# Mutations in a minibinder against a Synechococcus DUF3368 protein

The target was a DUF3368 domain-containing protein from an unclassified Synechococcus.

Target sequence: MPVMIDYDKLHGKLSMSKLLSIEPAPLRKLLKAGLRRGASPQELNVVIVDQFKWSPDSEEARRLLGHLKDIGWLVFEQERWKTHF

Starting binder sequence: SLAAQEIRRGRALAAEVAKFLREDRAPERFLRRLARILQRFIRRVLRASDGSRRGLQRLYQRFERDLDKLMRDWQKAAERQAAREEGLAANN

Folding the sequences together gives this model.
Amino acid sequence: MPVMIDYDKLHGKLSMSKLLSIEPAPLRKLLKAGLRRGASPQELNVVIVDQFKWSPDSEEARRLLGHLKDIGWLVFEQERWKTHF
Amino acid sequence: SLAAQEIRRGRALAAEVAKFLREDRAPERFLRRLARILQRFIRRVLRASDGSRRGLQRLYQRFERDLDKLMRDWQKAAERQAAREEGLAANN
């Protein structure tokens, strides 16, 4: 089954409760990967391939990461992607 | 009842946070704090005499804020530990 993202639901301030309940499950795993000390680009690419079944260079991956950056849920700091509340 | 629903929802959220903390090997003090946050939420819901939807929503939102702070505190502790292990102090 292809991973489908409902971009209309990806808005506002992120919270732990939203992160833990957000659909679909691959998106939760992506955001969890950035929680502790963040994820290197390689670690994030592994999540994208393993969970979404997308190439890291795909239009789908670029759109998702771009959107998450735009709304402030992911930030790239010190060569790591970090999930921000 | 609305109160029972909110308690079930709160317990489920706390269980997910506990699962994350255990998987991330958080010190036990964070799990103990989680338990206290949940107990406080349940007590507040049970004491809410009118059980109104708006009143219960406010209690749940407070519970969520407490959980968010718990997780931020764990994230900061984990970041500090990782920074020490990486030898960031080796800038001397």
């Amino acid at each position: 089954m292809p991973v489908m993202i409902d971009y209309d639901k990806l808005h506002g301030k992120l919270s732990m409760s939203k992160l833990l309940s957000i659909e679909p499950a691959p998106l939760r795993k992506l955001l969890k990967a950035g929680l502790r000390r963040g994820a290197s680009p390689q670690e994030l690419n592994v999540v994208i391939v393993d969970q979404f079944k997308w190439s890291p260079d795909s239009e789908e991956a670029r759109r998702l990461l771009g959107h998450l950056k735009d709304i402030g849920w992911l930030v790239f700091e010190q060569e790591r992607w970090k999930t921000h509340f | 009842s609305l109160a029972a629903q909110e308690i079930r929802r709160g317990r489920a959220l706390a269980a997910e946070v506990a699962k994350f903390l255990r998987e991330d090997r958080a010190p036990e003090r964070f799990l103990r704090r989680l338990a206290r946050i949940l107990q406080r939420f349940i007590r507040r819901v049970l004491r809410a005499s009118d059980g109104s939807r708006r009143g219960l929503q406010r209690l749940y939102q407070r519970f969520e804020r407490d959980l968010d702070k718990l997780m931020r505190d764990w994230q900061k502790a984990a970041e500090r530990q990782a920074a020490r292990e990486e030898g960031l102090a080796a800038n001397n």

All structures and binding outcomes described here were computed, and none was measured.

1. Arg72→Asn was predicted to be neutral for binding relative to the starting design. In the binder's third helix, Arg72 had rested against the target's loop residue Phe85, whereas the shorter asparagine found no lasting partner. That contact apparently contributed little, and the starting design remained the running best.

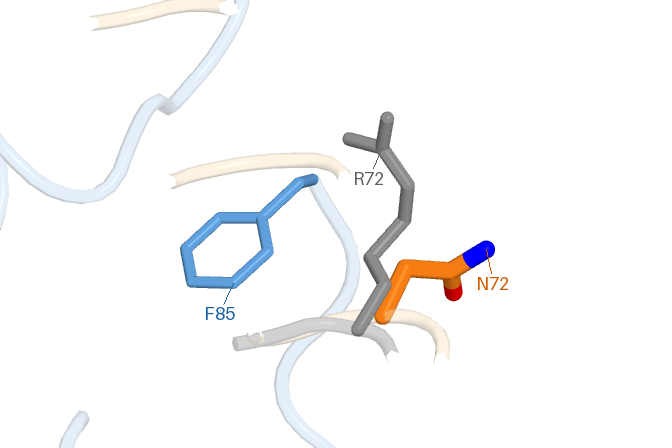
Arg72→Asn beside target Phe85, with the old side chain in gray, the new one in orange and the target residue in blue. Throughout, dashed lines are the polar contacts of just the one model drawn; the text counts only contacts that most of the models share.

2. The Glu79→Asp variant, modelled with the target, seemed no different as a binder. At this third-helix position, both side chains only grazed target Arg36, Arg37 and Lys82. Shortening the side chain preserved the negative charge near these basic residues, which may explain the tolerance. The mutation was not kept.

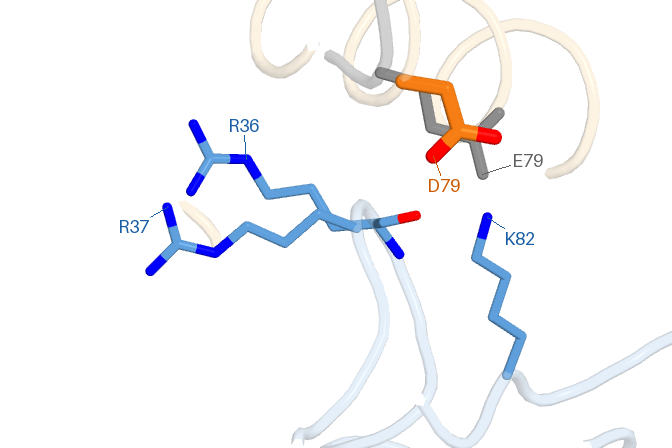
Glu79→Asp with target Arg36, Arg37 and Lys82.

3. When introduced into the first helix, Asp24→Leu greatly improved predicted binding. The aspartate had lain against target Arg36 and formed a salt bridge with it, while leucine settled against target Lys32 and Leu35. Elsewhere, binder Phe20 reached target Leu19 and binder Glu23 formed a salt bridge with Lys32, although binder Arg72 came near the like-charged target Lys13. Covering nonpolar surface around Leu35 was probably worth more than the original charge pair. This variant became the running best.

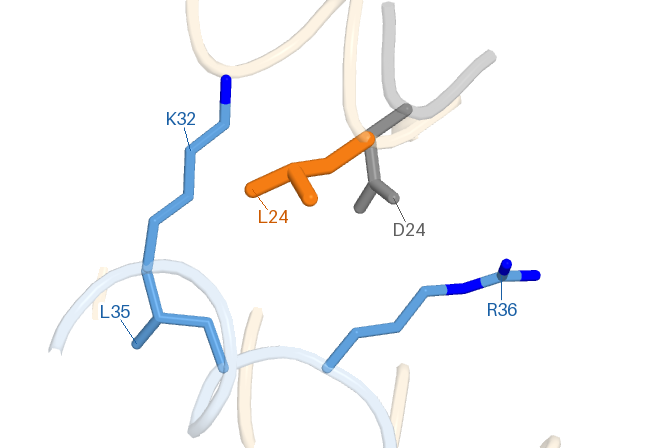
Asp24→Leu with target Lys32, Leu35 and Arg36.

4. After Phe20→Asn, the binder was expected to bind more tightly. From the first helix, phenylalanine had contacted target Met16, Leu19, Lys32 and Leu35, yet asparagine only brushed target Met16, Leu20 and Lys32. Binder Leu13 gained contact with target Ser17, but binder Glu23 and Leu24 lost their hold on Lys32, and binder Trp74 parted from Leu35. The contacts did not readily explain the improvement. Asn20 was carried forward with Leu24.

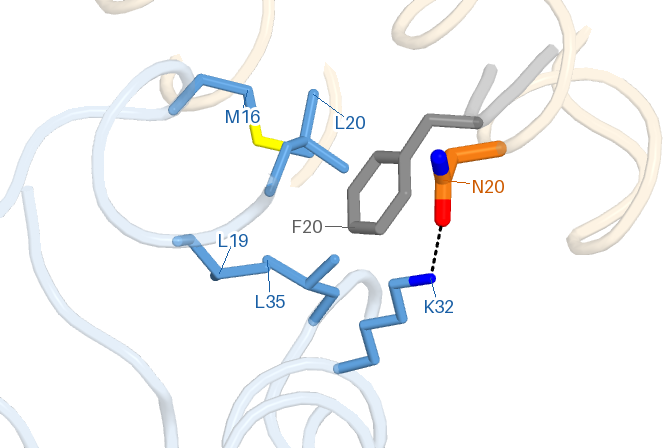
Phe20→Asn among target Met16, Leu19, Leu20, Lys32 and Leu35.

5. For Glu16→Trp, the computed verdict was strongly detrimental. Binder Glu16, in the first helix, had made only glancing contact with target Leu20, and with tryptophan there the binder could not be placed reliably on the target. This peripheral site may have suited a flexible, water-friendly side chain better than a hydrophobic ring. Glu16 was retained.

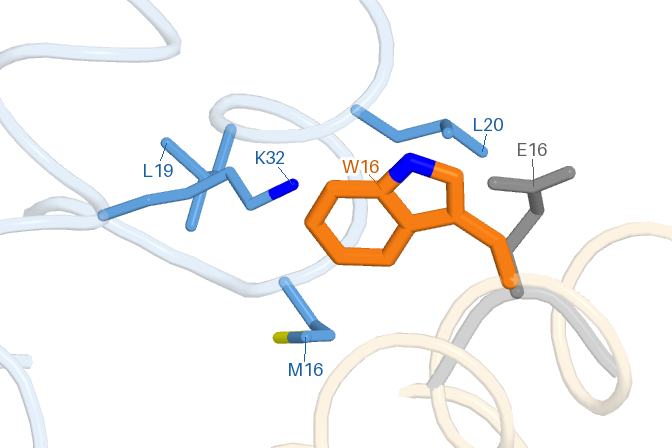
Glu16→Trp with target Met16, Leu19, Leu20 and Lys32.

6. With the binder carrying Arg9→Pro, predicted affinity fell sharply. Neither residue at this first-helix position engaged the target steadily, and binder Glu16, Trp74 and Gln75 actually gained contacts with target Leu20, Leu35 and Phe85, respectively. The cause more plausibly lay in the fold, since proline lacks the backbone amide hydrogen needed for helical hydrogen bonding. The running best was unchanged.

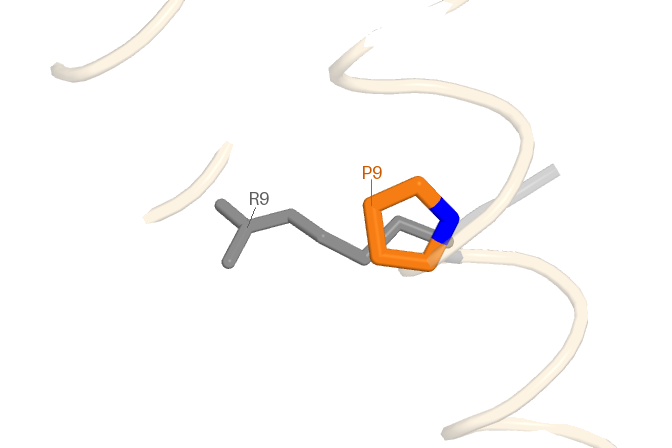
Arg9→Pro, with no target residue near enough to be shown.

7. Val17→Glu was predicted to be highly detrimental relative to the running best. The first-helix valine had only skimmed target Met16 and Leu20, and the variant gave no dependable model of the complex. A charge beside these nonpolar residues may have been costly to shield from water, or may have disturbed the binder's own helix packing. Val17 stayed.

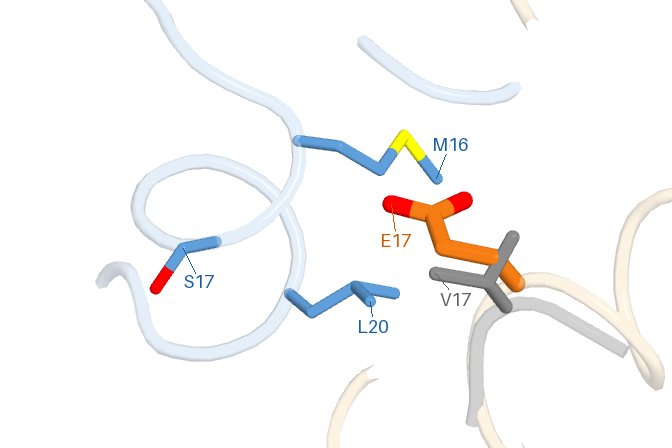
Val17→Glu, overlaid on the earlier design's pose, with target Met16, Ser17 and Leu20.

8. Modelled with the target, the Glu16→Leu variant appeared to be a much weaker binder. Leucine might have seemed a natural partner for target Leu20, which the glutamate had lightly touched, but no well-defined binding arrangement emerged. As with tryptophan, the result suggested that this position needed a polar side chain. The mutation was dropped.

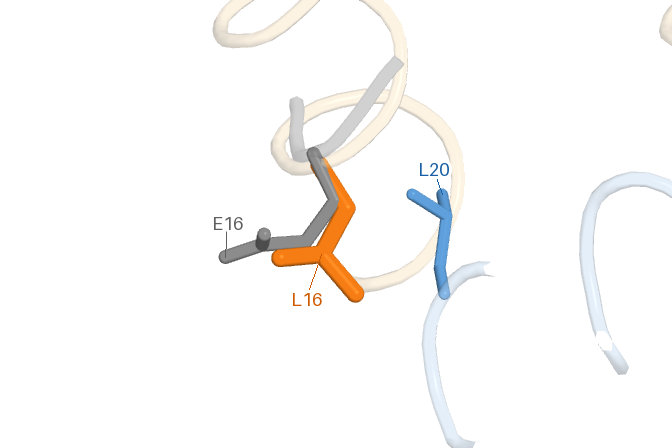
Glu16→Leu beside target Leu20.

9. Placed in the third helix, Met71→Asp severely impaired predicted binding. Methionine had nestled against target Met16 and Phe85, whereas with aspartate the binder's position on the target became uncertain. A short, charged side chain presumably could neither reach across this hydrophobic patch nor tolerate burial in it. Met71 was retained.

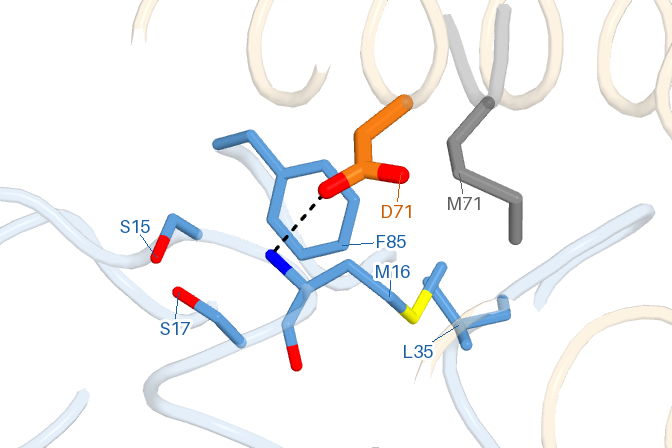
Met71→Asp with target Ser15, Met16, Ser17, Leu35 and Phe85.

10. After Trp74→Met, the binder was predicted to bind far more tightly. Both side chains leaned on target Arg36 from the third helix, so the new contacts arose elsewhere. Binder Asn20 came to rest against target Lys32, and binder Leu24 gained both packing and a backbone hydrogen bond with Arg36. Replacing a rigid ring with a slimmer, flexible chain may have let the first helix seat better against this target loop. Met74 joined Asn20 and Leu24 in the running best.

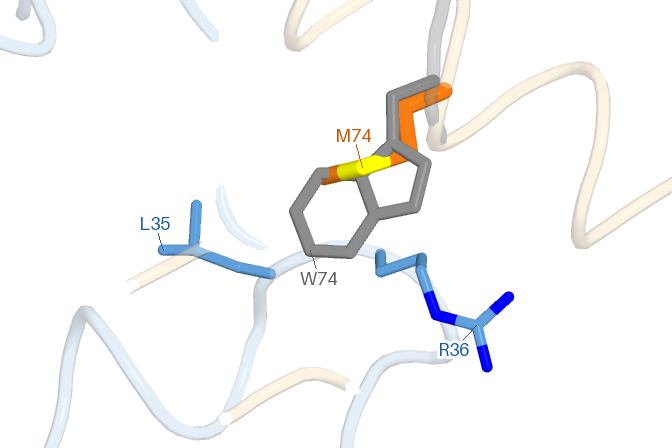
Trp74→Met with target Leu35 and Arg36.

11. Val17→Glu, now evaluated alongside Met74, again drew a computed verdict of strongly detrimental. The valine still made only marginal contact with target Met16 and Leu20, and the glutamate variant again lacked a reliable bound arrangement. Sparse contact with the target evidently did not make a position free to change. The mutation was rejected.

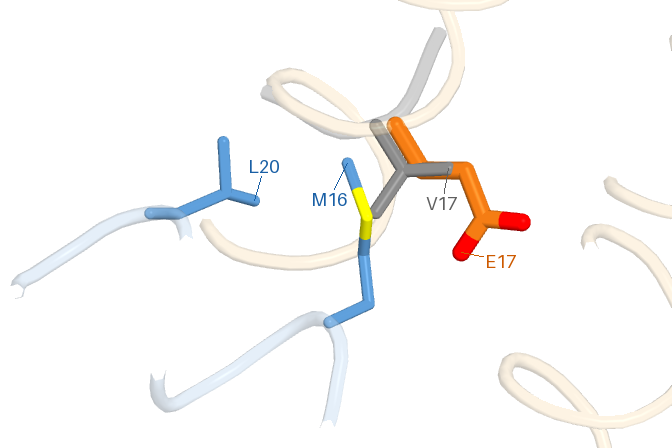
Val17→Glu, superimposed on the earlier design's pose, with target Met16 and Leu20.

12. With the binder carrying Arg25→Asp, expected affinity held steady. This binder loop residue had just reached target Arg36 as arginine, and as aspartate it formed a backbone hydrogen bond with it. Neither that bond nor the seemingly complementary charge brought a clear benefit, so the running best kept Arg25.

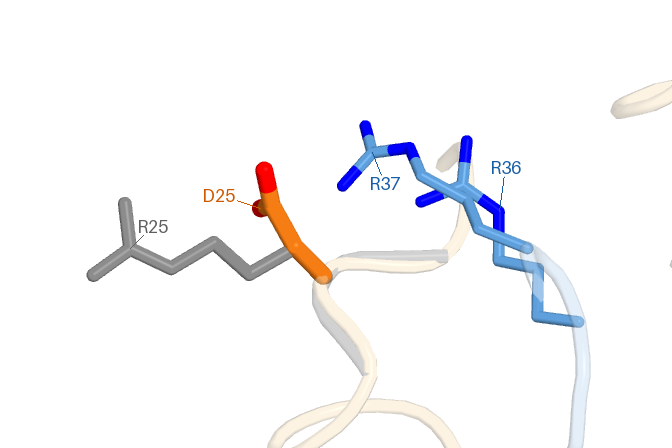
Arg25→Asp near target Arg36 and Arg37.

13. Relative to the running best, Met71→Trp was predicted to be very harmful to binding. Tryptophan met the same target residues as methionine: Met16, Leu35 and Phe85. However, binder Asn20 lost its packing against target Met16 and Lys32, while gaining a hydrogen bond to the latter, and binder Gln75 lost its packing against target Lys82. The bulky ring may have pushed neighbouring parts of the interface apart. Together with the aspartate result, this suggested that both shape and hydrophobicity mattered here. Met71 stayed.

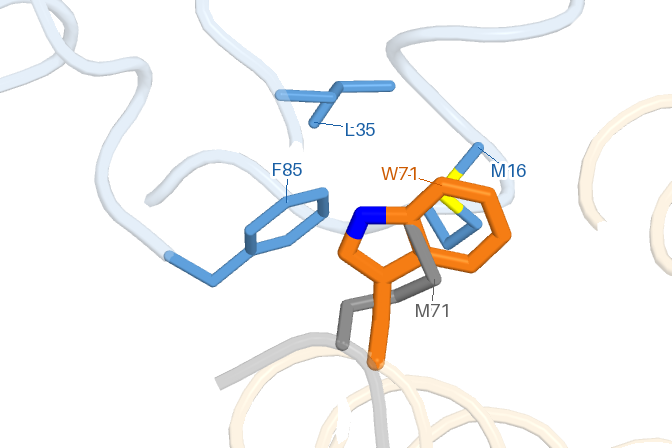
Met71→Trp with target Met16, Leu35 and Phe85.

14. The Arg72→Val variant seemed, in the modelled complex, to bind about as well as the running best. Valine preserved the contact with target Phe85, while binder Gln75 gained a hydrogen bond to the backbone of target Gly34 and a contact with target Arg36. Since asparagine had also been neutral, position 72 appeared permissive. The mutation was not carried forward.

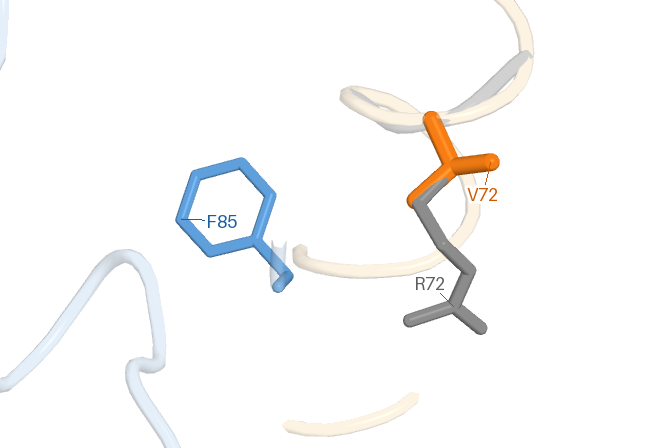
Arg72→Val beside target Phe85.

15. When introduced into the binder, Glu16→Lys had no appreciable effect on predicted binding. In the running best, the glutamate now lay against target Leu20, which lysine touched only lightly. Tolerance of a charge reversal implied that the sign of the charge mattered less than having a long, polar side chain. The running best kept Glu16.

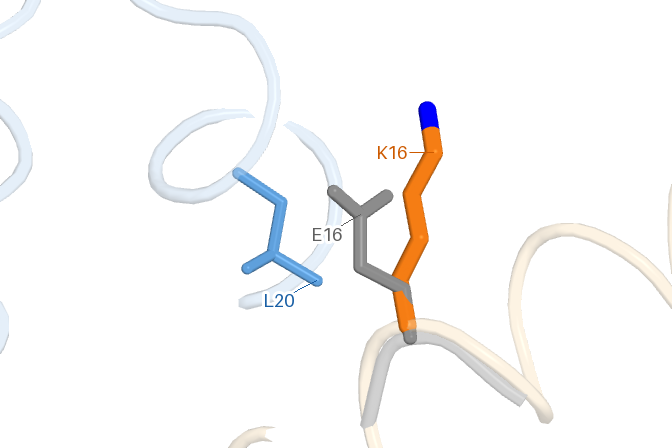
Glu16→Lys beside target Leu20.

16. After Glu16→Val, the binder was expected to bind far more loosely. Valine maintained the contact with target Leu20, but binder Leu13 and Glu64 lost their packing against target Ser17, and binder Asn20 exchanged packing against target Lys32 for a hydrogen bond. Valine's low helix propensity may have contributed, but could not explain the similar result with helix-friendly leucine. A need for polarity better fitted all four substitutions. The mutation was discarded.

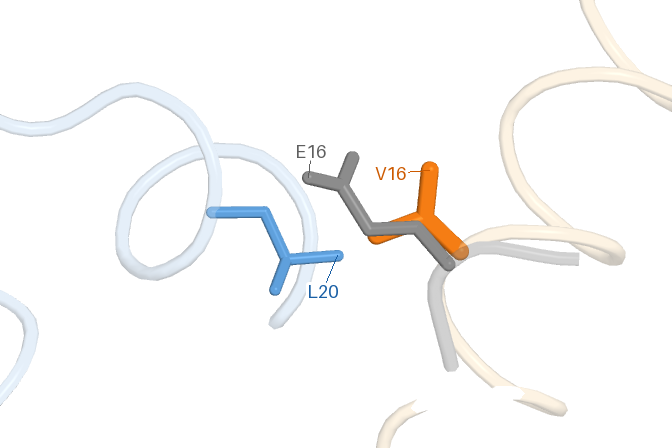
Glu16→Val beside target Leu20.

The best design overall was variant 10, carrying Phe20→Asn + Asp24→Leu + Trp74→Met. It was predicted to bind far better than the starting design, and its interface was modelled with confidence.

Final binder sequence: SLAAQEIRRGRALAAEVAKNLRELRAPERFLRRLARILQRFIRRVLRASDGSRRGLQRLYQRFERDLDKLMRDMQKAAERQAAREEGLAANN

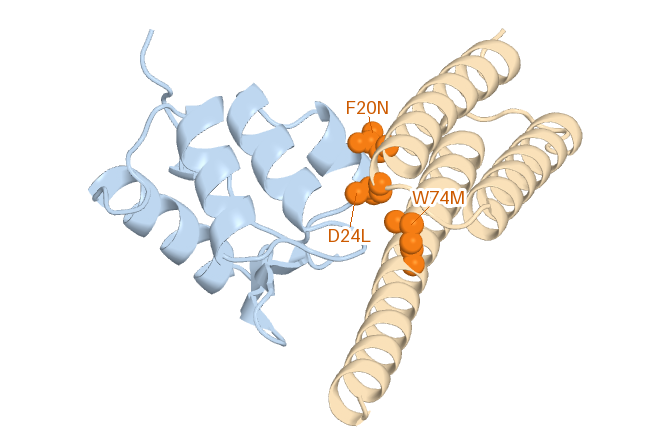
The whole final complex, with the target in pale blue, the binder in pale orange and the side chains that differ from the start as orange spheres.

For this target, the predictions favored medium-sized nonpolar side chains at three binder positions: Met71 against target Met16, Leu35 and Phe85, Leu24 against target Leu35 and Arg36, and Met74 against Arg36. At binder position 20, they preferred a small, polar asparagine to phenylalanine.

Other modelled contacts surrounded this core, although most were not tested by mutation. Binder Leu13 and Glu64 met target Ser17, and binder Asp68 hydrogen-bonded to the backbone of target Met16. Binder Gln75 hydrogen-bonded to target His84 and the Thr83 backbone, binder Ala78 sat against target Arg36 and Arg37, and binder Glu79 formed a salt bridge with target Lys82.

The predictions also favored keeping the binder's Val17 and a long, charged residue of either sign at position 16, while positions 25, 72 and 79 tolerated the changes tried. They disfavored hydrophobic residues at 16, acidic residues at 17, 24 and 71, tryptophan at 71 and 74, and proline at position 9 in the first helix.